# A nanobody against a bacterial sugar reductase, side chain by side chain

Let's begin with a phenylalanine. It sits in a loop of our target, bacterial UDP-2-acetamido-2,6-beta-L-arabino-hexul-4-ose reductase, where the CDR1 and CDR3 loops of our nanobody both rest against it.

Here is the target sequence: MFPLTMNVDARGSFTELIKTANCGQISINISKPGITKGQHWHHSKWEIFIVVSGHGLIQERQIGTDEVFNFEVSGDKIEAIHMLPGYTHNIINLSDTENLVTVMWANESFDPKHPDTFGEIVERN

And here is the starting nanobody: QLQLQESGPGLVKPSETLSLTCTVSGGSISGDYLFWGWIRQPPGKGLEWIGHINYYGSANYNPSLENRVTISVDTSKNQFSLKLSSVTAADTAVYYCARWDERFGYDDHRGQGTLVTVSS

This is the structural model for those sequences.
Amino acid sequence: MFPLTMNVDARGSFTELIKTANCGQISINISKPGITKGQHWHHSKWEIFIVVSGHGLIQERQIGTDEVFNFEVSGDKIEAIHMLPGYTHNIINLSDTENLVTVMWANESFDPKHPDTFGEIVERN
Amino acid sequence: QLQLQESGPGLVKPSETLSLTCTVSGGSISGDYLFWGWIRQPPGKGLEWIGHINYYGSANYNPSLENRVTISVDTSKNQFSLKLSSVTAADTAVYYCARWDERFGYDDHRGQGTLVTVSS
């Protein structure tokens, strides 16, 4: 048995579960009710989000376009949603009372010396 | 307690460079997952991400602004800065400095904001 580092703040938590040199990184994200996370995109990194508990909305928009794609997700019907390079994305906890628990797989571990993260709000105005 | 405070001129002439500094207190600017950057809100419009930098000096910018923007970090002063060149009236906005944690997404701490008006 070995402990994992749980990164906790007012919005919930994020825990890196597995980091590999060749198969990327698996993490678990816990969002408190009403919390939105994300609002970013990558040039080369892709991610898969799997909501395993709670009720949420994943939104994506391709950079340079206006169409927003919406994926309502829940632990009652587990689905994998792909965050492709060049798509800004977020994840929203739609519940007023329950946490949203998401397993996240990225094909690359985070490298602070060569970050591939760019901000952009999915729903512009 | 972490606090971010914007400083700089509130009025900038067209074609000149907008320059702002953010001073970080109550915490260190150092951290592998931390990004420090700028967002702005033009009057009557939504928030726009300008860019961010980590303490190693690695920066990413909004592609629509990247040819005009530079963000710098000074770890010895616990400060980071924004320069936006060749400004026009379209650059009038409330400018916020902010911190992002890569693990949690968009800004988890934000300054109070400072209005910068581009006018002759």

Every structure and binding effect we discuss is predicted by computer, not measured. Residues are numbered sequentially along each chain, without an antibody numbering scheme.

That phenylalanine is the target's Phe110, and the loop following it meets the binder's CDR1, CDR2 and framework. CDR3 also reaches a second surface, around target residues Asn7, Phe14 and Lys37. Each round mutates the best binder so far, which we call the baseline.

## CDR3 and the surface around target Phe14

We start with Arg103Thr in CDR3, which underperforms in silico. The binder's arginine hydrogen-bonds to target Asn7 and lies against both Asn7 and Phe14. Threonine keeps only Phe14, probably because it is too short to span the two. The baseline stays.

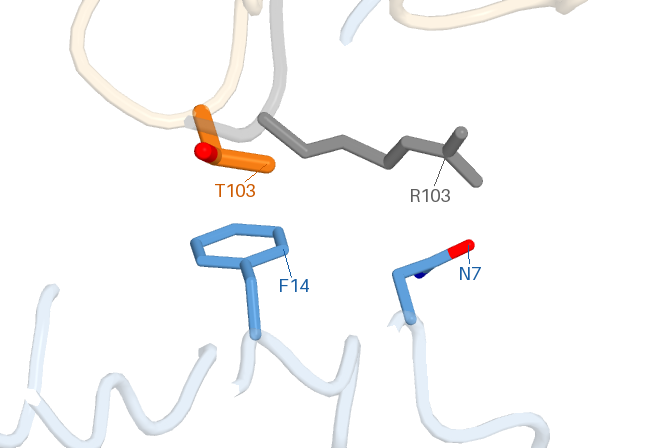
Arg103Thr, with the old side chain in gray, the new one in orange, and target Asn7 and Phe14 in blue. In every panel, a dashed line is a polar contact in that particular model; the text counts only contacts that most of the models share.

Next, Arg103Asn with Asp107Ser comes out about level with the baseline. Asparagine also loses target Asn7, while binder position 107 only grazes target Arg11 either way. However, binder Phe104 gains a backbone hydrogen bond with target Gly38, and binder Asp108 no longer sits near the like charge of target Asp9. These changes may offset the loss. Neither mutation is kept.

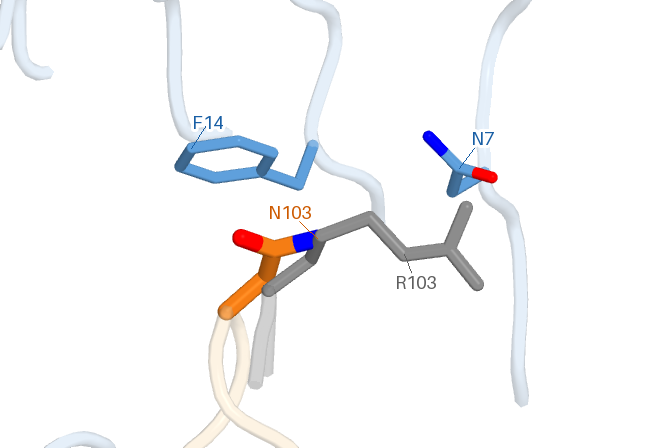
Arg103Asn beside target Asn7 and Phe14.

One position along, Phe104Trp gives a better predicted binder. Phenylalanine touches target Asn7, Asp9, Ser13, Phe14 and Lys37. Tryptophan keeps Ser13 and Lys37 and trades the others for Arg11, Gly12, Asn29, Ser31 and Ile35. Its backbone hydrogen-bonds with target Gly38, and the backbone of binder Arg103 bonds to target Lys37. The larger ring seems to seat this stretch of CDR3 more snugly, and Trp104 enters the baseline.

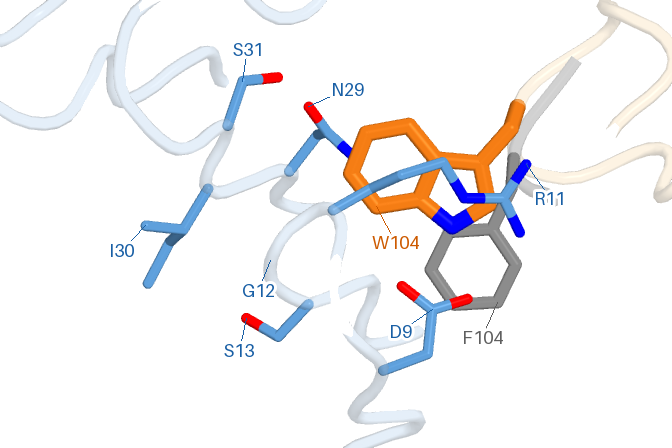
Phe104Trp among target Asp9, Arg11, Gly12, Ser13, Asn29 and Ser31.

Trp104Leu then underperforms that new baseline in silico. Leucine rests only on target Asn7, with a backbone hydrogen bond to Lys37, and the Gly38 bond disappears. Binder Tyr106 picks up contacts, but apparently too little to replace a broad, flat ring. We keep tryptophan.

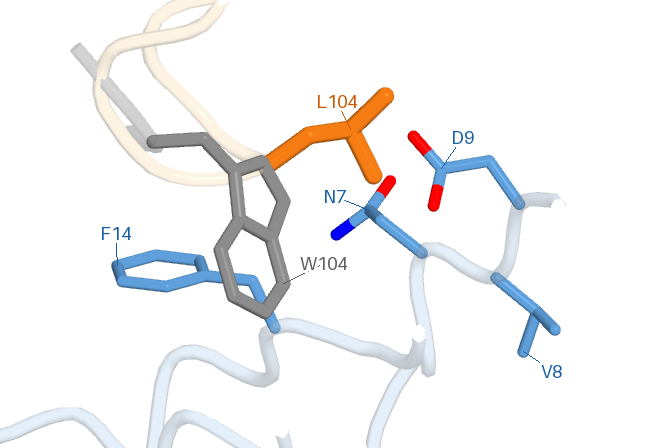
Trp104Leu near target Asn7, Val8, Asp9 and Phe14, with the old binder laid onto the new pose.

With Arg103Ser we get a poorer predicted binder. Serine retains target Phe14 and the backbone bond to Lys37, but lets go of Asn7. Extra packing by binder Tyr33 on target Phe14 and Glu16 does not appear to compensate, so arginine stays.

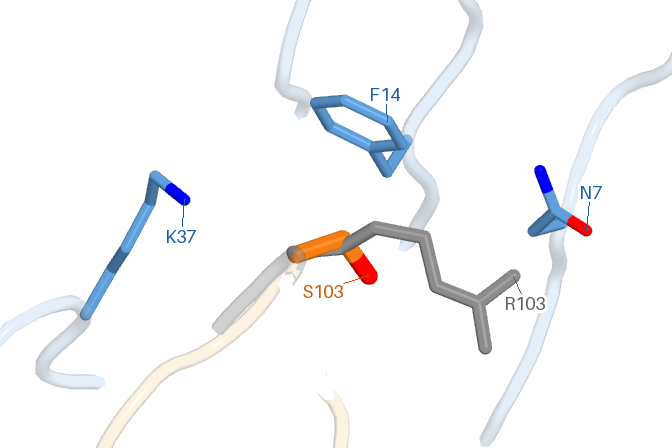
Arg103Ser with target Asn7, Phe14 and Lys37.

## CDR1 and CDR3 side by side

This round pairs Tyr33Ile in CDR1 with Arg103Thr, and the pair underperforms in silico. Isoleucine still touches target Phe110 but has no hydroxyl for tyrosine's hydrogen bond to Glu16, and threonine again loses target Asn7. The pose shifts, and binder Glu102 gives up its salt bridge with target Lys45 and its hold on Thr117. We cannot divide the blame, and both mutations are dropped.

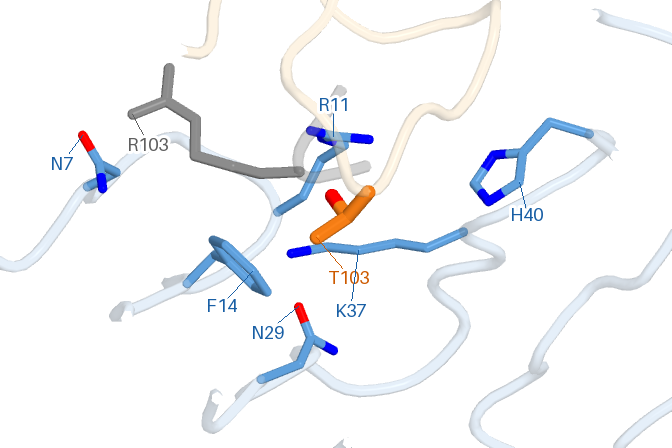
Arg103Thr amid target Asn7, Arg11, Phe14, Asn29, Lys37 and His40.

Trp104Met is a poorer predicted binder as well. Methionine settles on target Asn7, Asp9 and Ser13, missing Asn29, Ser31 and Ile35, and the backbone bonds to Lys37 and Gly38 go. A thin, flexible chain probably cannot brace the loop as a rigid ring does. The baseline stands.

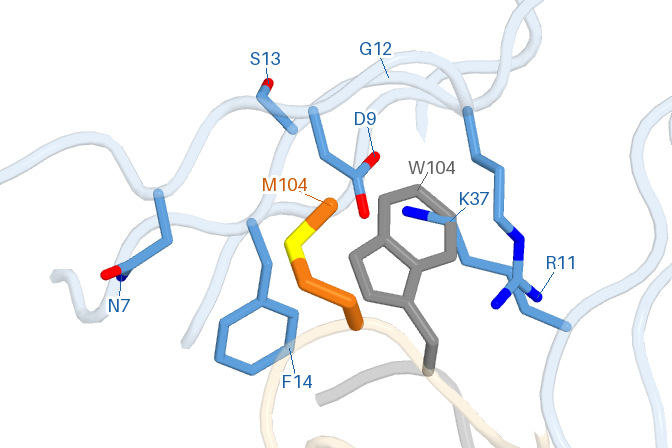
Trp104Met with target Asn7, Asp9, Ser13 and their neighbours.

Combining Leu34Tyr with Trp104Phe underperforms in silico, and neither is carried forward. Binder position 34, in CDR1, makes no lasting target contact with either side chain. Phenylalanine lies on target Asp9, Arg11, Ser13 and Phe14, short of the patch around Asn29. That is the likelier cause, though position 34 could act within the nanobody itself.

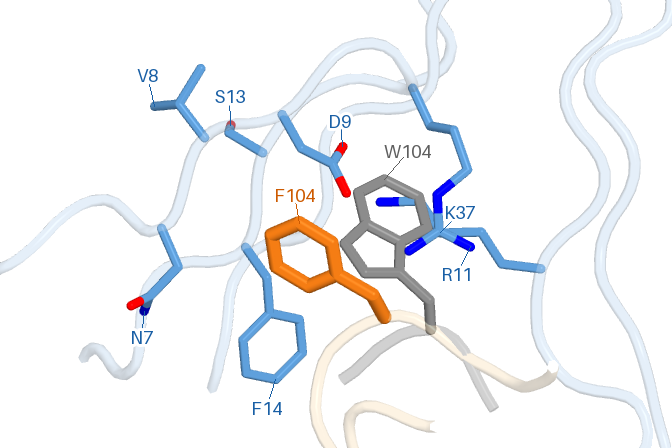
Trp104Phe near target Asp9, Arg11, Ser13, Phe14 and Lys37.

## Around the target's Pro112 and Pro115

Over in CDR2, Asn54Thr outperforms the baseline in silico. Both side chains hydrogen-bond to the backbone of target Pro112, but threonine also nestles against Pro112 and Pro115. Its methyl group plausibly suits those nonpolar rings. Nearby, binder Phe35 and His52 gain contact with target Thr117, and binder Asn60 with Pro115. Thr54 joins Trp104 in the baseline.

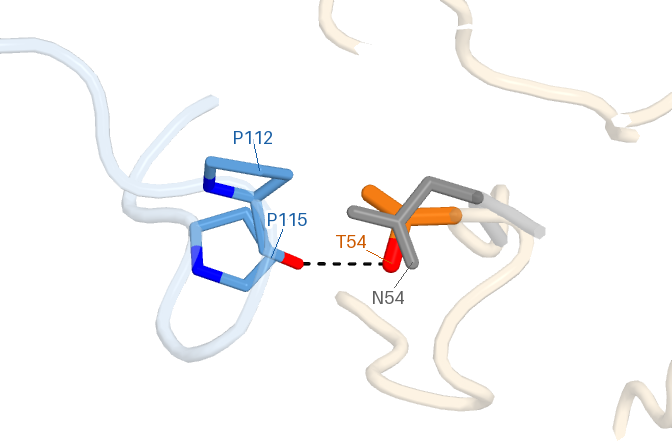
Asn54Thr next to target Pro112 and Pro115.

Ser58Val together with Trp104Met makes a far poorer predicted binder. In CDR2, valine keeps target Pro115 but loses serine's packing on Lys113 and its hydrogen bond to that residue's backbone. Methionine again misses much of tryptophan's surface, and binder Asp108 ends up near the negative charge of target Asp9. Valine may add to the damage, but we never see it alone. Both are discarded.

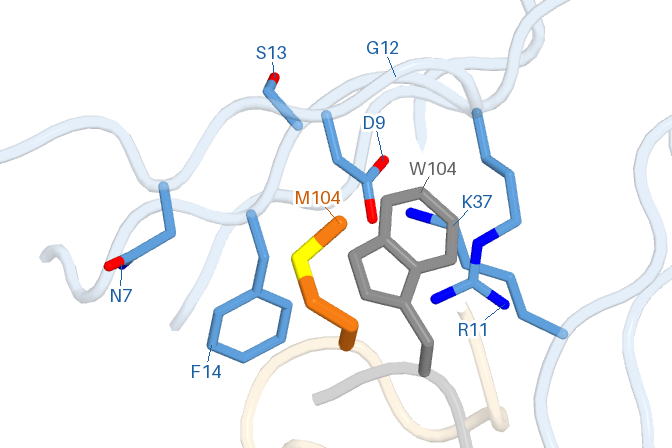
Trp104Met beside target Asn7, Asp9, Ser13 and Phe14.

Phe35Ser, in CDR1, underperforms in silico. The binder's ring spans target Phe110, Pro115 and Thr117, whereas serine holds on to none of them. A small polar group presumably leaves this largely nonpolar patch uncovered, so Phe35 remains.

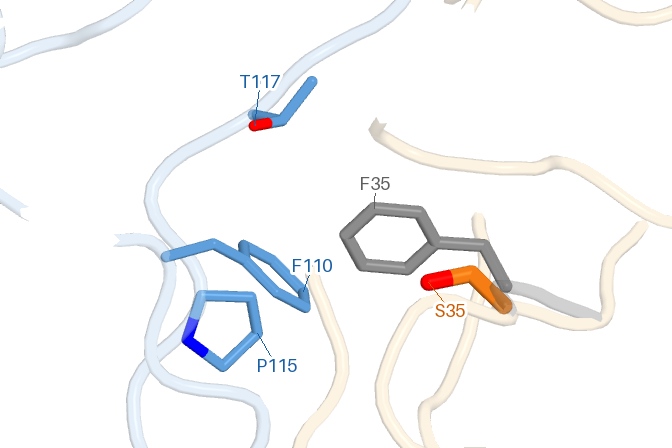
Phe35Ser facing target Phe110, Pro115 and Thr117.

## Along the target's Gly38 and Phe118

Now take Tyr61Leu with Tyr106Phe: together they yield a better predicted binder. Position 61, in CDR2, only brushes target Phe118 before and after. In CDR3, Phe106 keeps tyrosine's backbone bond with target Gly38 and its packing on Gln39 and Ile121. Binder Glu102 actually loses its contacts with target Thr117. The contacts don't explain the gain, and neither mutation can claim it alone. Both go into the baseline.

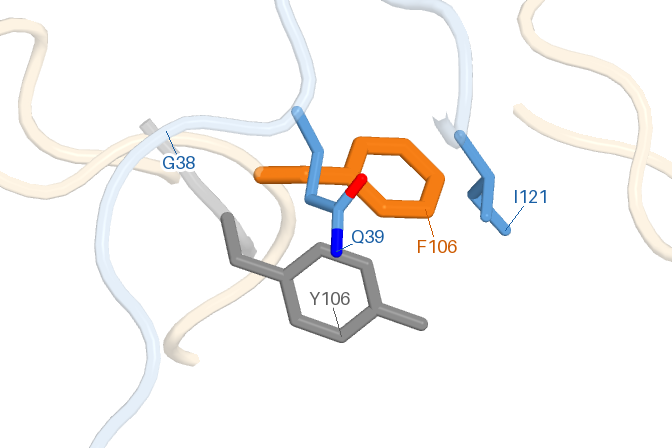
Tyr106Phe with target Gly38, Gln39 and Ile121.

On this baseline, Arg103Thr underperforms by a wide margin in silico. Target Phe14 and the backbone bond to Lys37 are retained, while the hydrogen bond and packing with Asn7 vanish. That resembles our first round, and the contacts don't say why it costs more here. We keep arginine.

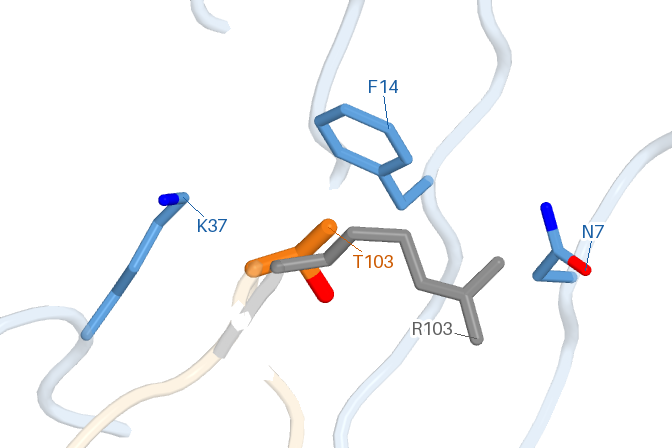
Arg103Thr alongside target Asn7, Phe14 and Lys37.

Phe35Tyr plus Asn60Gln produces a poorer predicted binder. Tyrosine keeps the ring's contacts and adds a hydrogen bond to target Thr117. The longer glutamine bonds to the target backbone at Asp116 and Thr117, where asparagine uses Pro115 and Thr117. Meanwhile binder His52 and Ser58 lose some packing, and Phe106 loses its bond with target Gly38. The new bonds may come at the expense of the wider fit. Neither mutation stays.

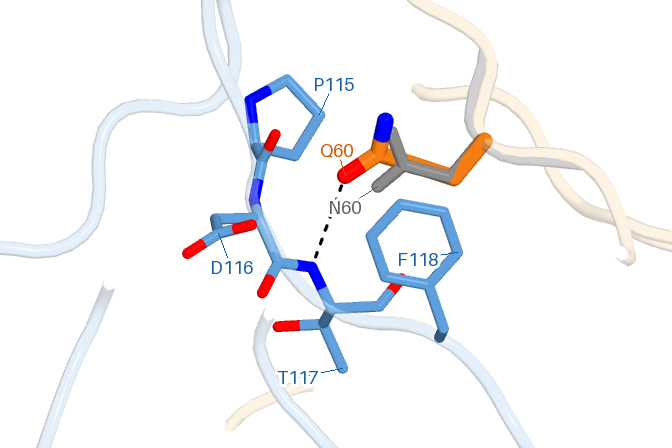
Asn60Gln along target Pro115, Asp116, Thr117 and Phe118.

Leu61Tyr with Trp104Phe restores two starting residues and underperforms in silico. Position 61 still hardly meets target Phe118. Phenylalanine gives up target Asn29, Ser31, Ile35, Lys37 and the Gly38 bond, and binder Asp108 again approaches target Asp9. Our earlier single mutation between these two rings points to position 104 as the likely cause. The baseline is unchanged.

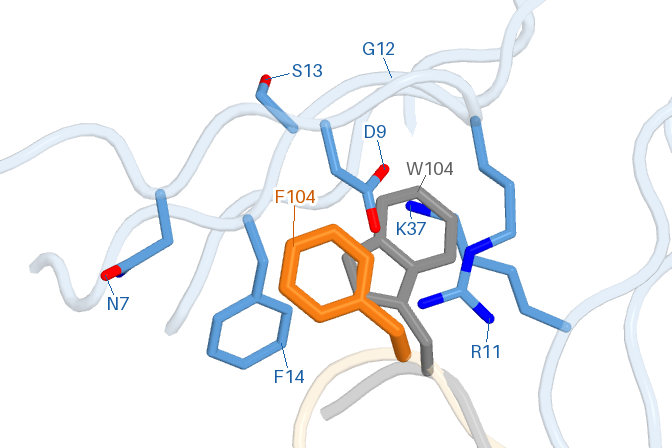
Trp104Phe among target Asn7, Asp9, Arg11, Ser13, Phe14 and Lys37.

## Polar contacts at target Lys113 and Asn7

Ser58Ala performs about the same as the baseline in silico. Alanine cannot hydrogen-bond to the backbone of target Lys113, yet it still fits against Lys113 and Pro115. That bond seems to be worth little, perhaps because water can supply it equally well. Serine is retained.

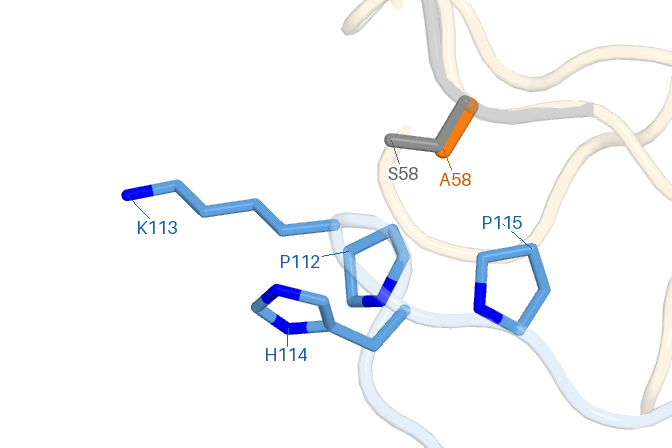
Ser58Ala beside target Pro112, Lys113, His114 and Pro115.

Arg103Gln is a poorer predicted binder. Glutamine preserves the hydrogen bond to target Asn7, the contact with Phe14 and the backbone bond to Lys37, losing only the packing against Asn7. So the hydrogen bond alone appears insufficient, and arginine's length or charge may matter too. The mutation is set aside.

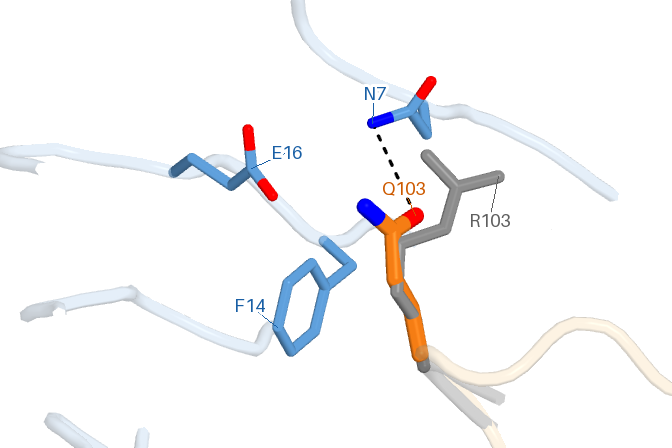
Arg103Gln with target Asn7, Phe14 and Glu16.

Trp104Leu combined with Phe106Tyr underperforms heavily in silico. Leucine touches only target Asn7. Tyrosine now lies on target Arg11, Lys37 and Gly38, having lost Gln39, Ile121 and the Gly38 backbone bond. Because tyrosine makes those very contacts when Trp104 is present, the rearrangement probably depends on losing the tryptophan. Neither mutation is adopted.

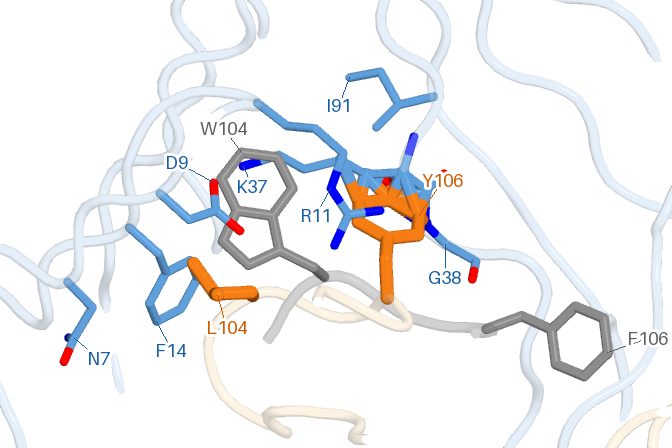
Trp104Leu and Phe106Tyr with target Asn7, Asp9, Arg11, Phe14, Lys37 and Gly38.

## The interface as a whole

Our best design carries Asn54Thr, Tyr61Leu, Phe104Trp and Tyr106Phe. It is a far better predicted binder than the starting nanobody, and its interface is modelled with confidence.

Here is its sequence: QLQLQESGPGLVKPSETLSLTCTVSGGSISGDYLFWGWIRQPPGKGLEWIGHITYYGSANLNPSLENRVTISVDTSKNQFSLKLSSVTAADTAVYYCARWDERWGFDDHRGQGTLVTVSS

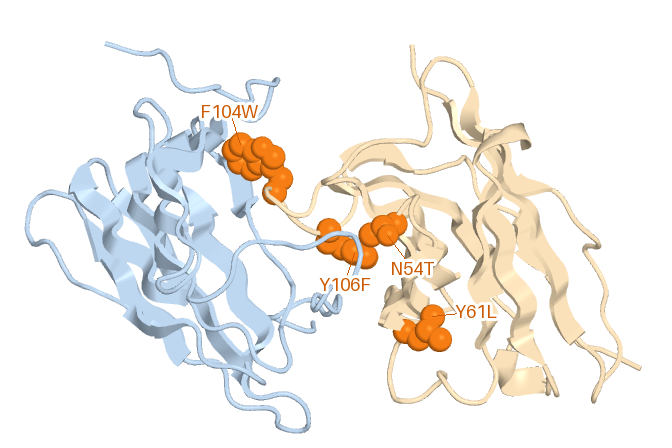
The final complex, with the target in pale blue, the binder in pale orange, and side chains that differ from the start as orange spheres.

So what does this target want? In CDR3, the predictions favor tryptophan at binder position 104, reaching target Asn29, Ser31 and Ile35 while its backbone pairs with Gly38. Beside it they favor a long arginine at 103, lying across target Asn7 and Phe14. Binder Phe106 and Leu61 are favored as a pair, and Glu102 supplies a salt bridge to target Lys45, though it is never mutated here.

Along the target's loop from Phe110 to Phe118, the predictions favor close packing: phenylalanine at binder position 35, threonine at 54 to combine a hydrogen bond with proline contacts, and a small serine or alanine at 58. Binder Tyr33 and Asn60 add hydrogen bonds, although we see them changed only alongside other mutations.

The predictions argue against shrinking binder positions 35, 103 or 104, and against assuming that an added hydrogen bond will pay for a disturbed fit elsewhere.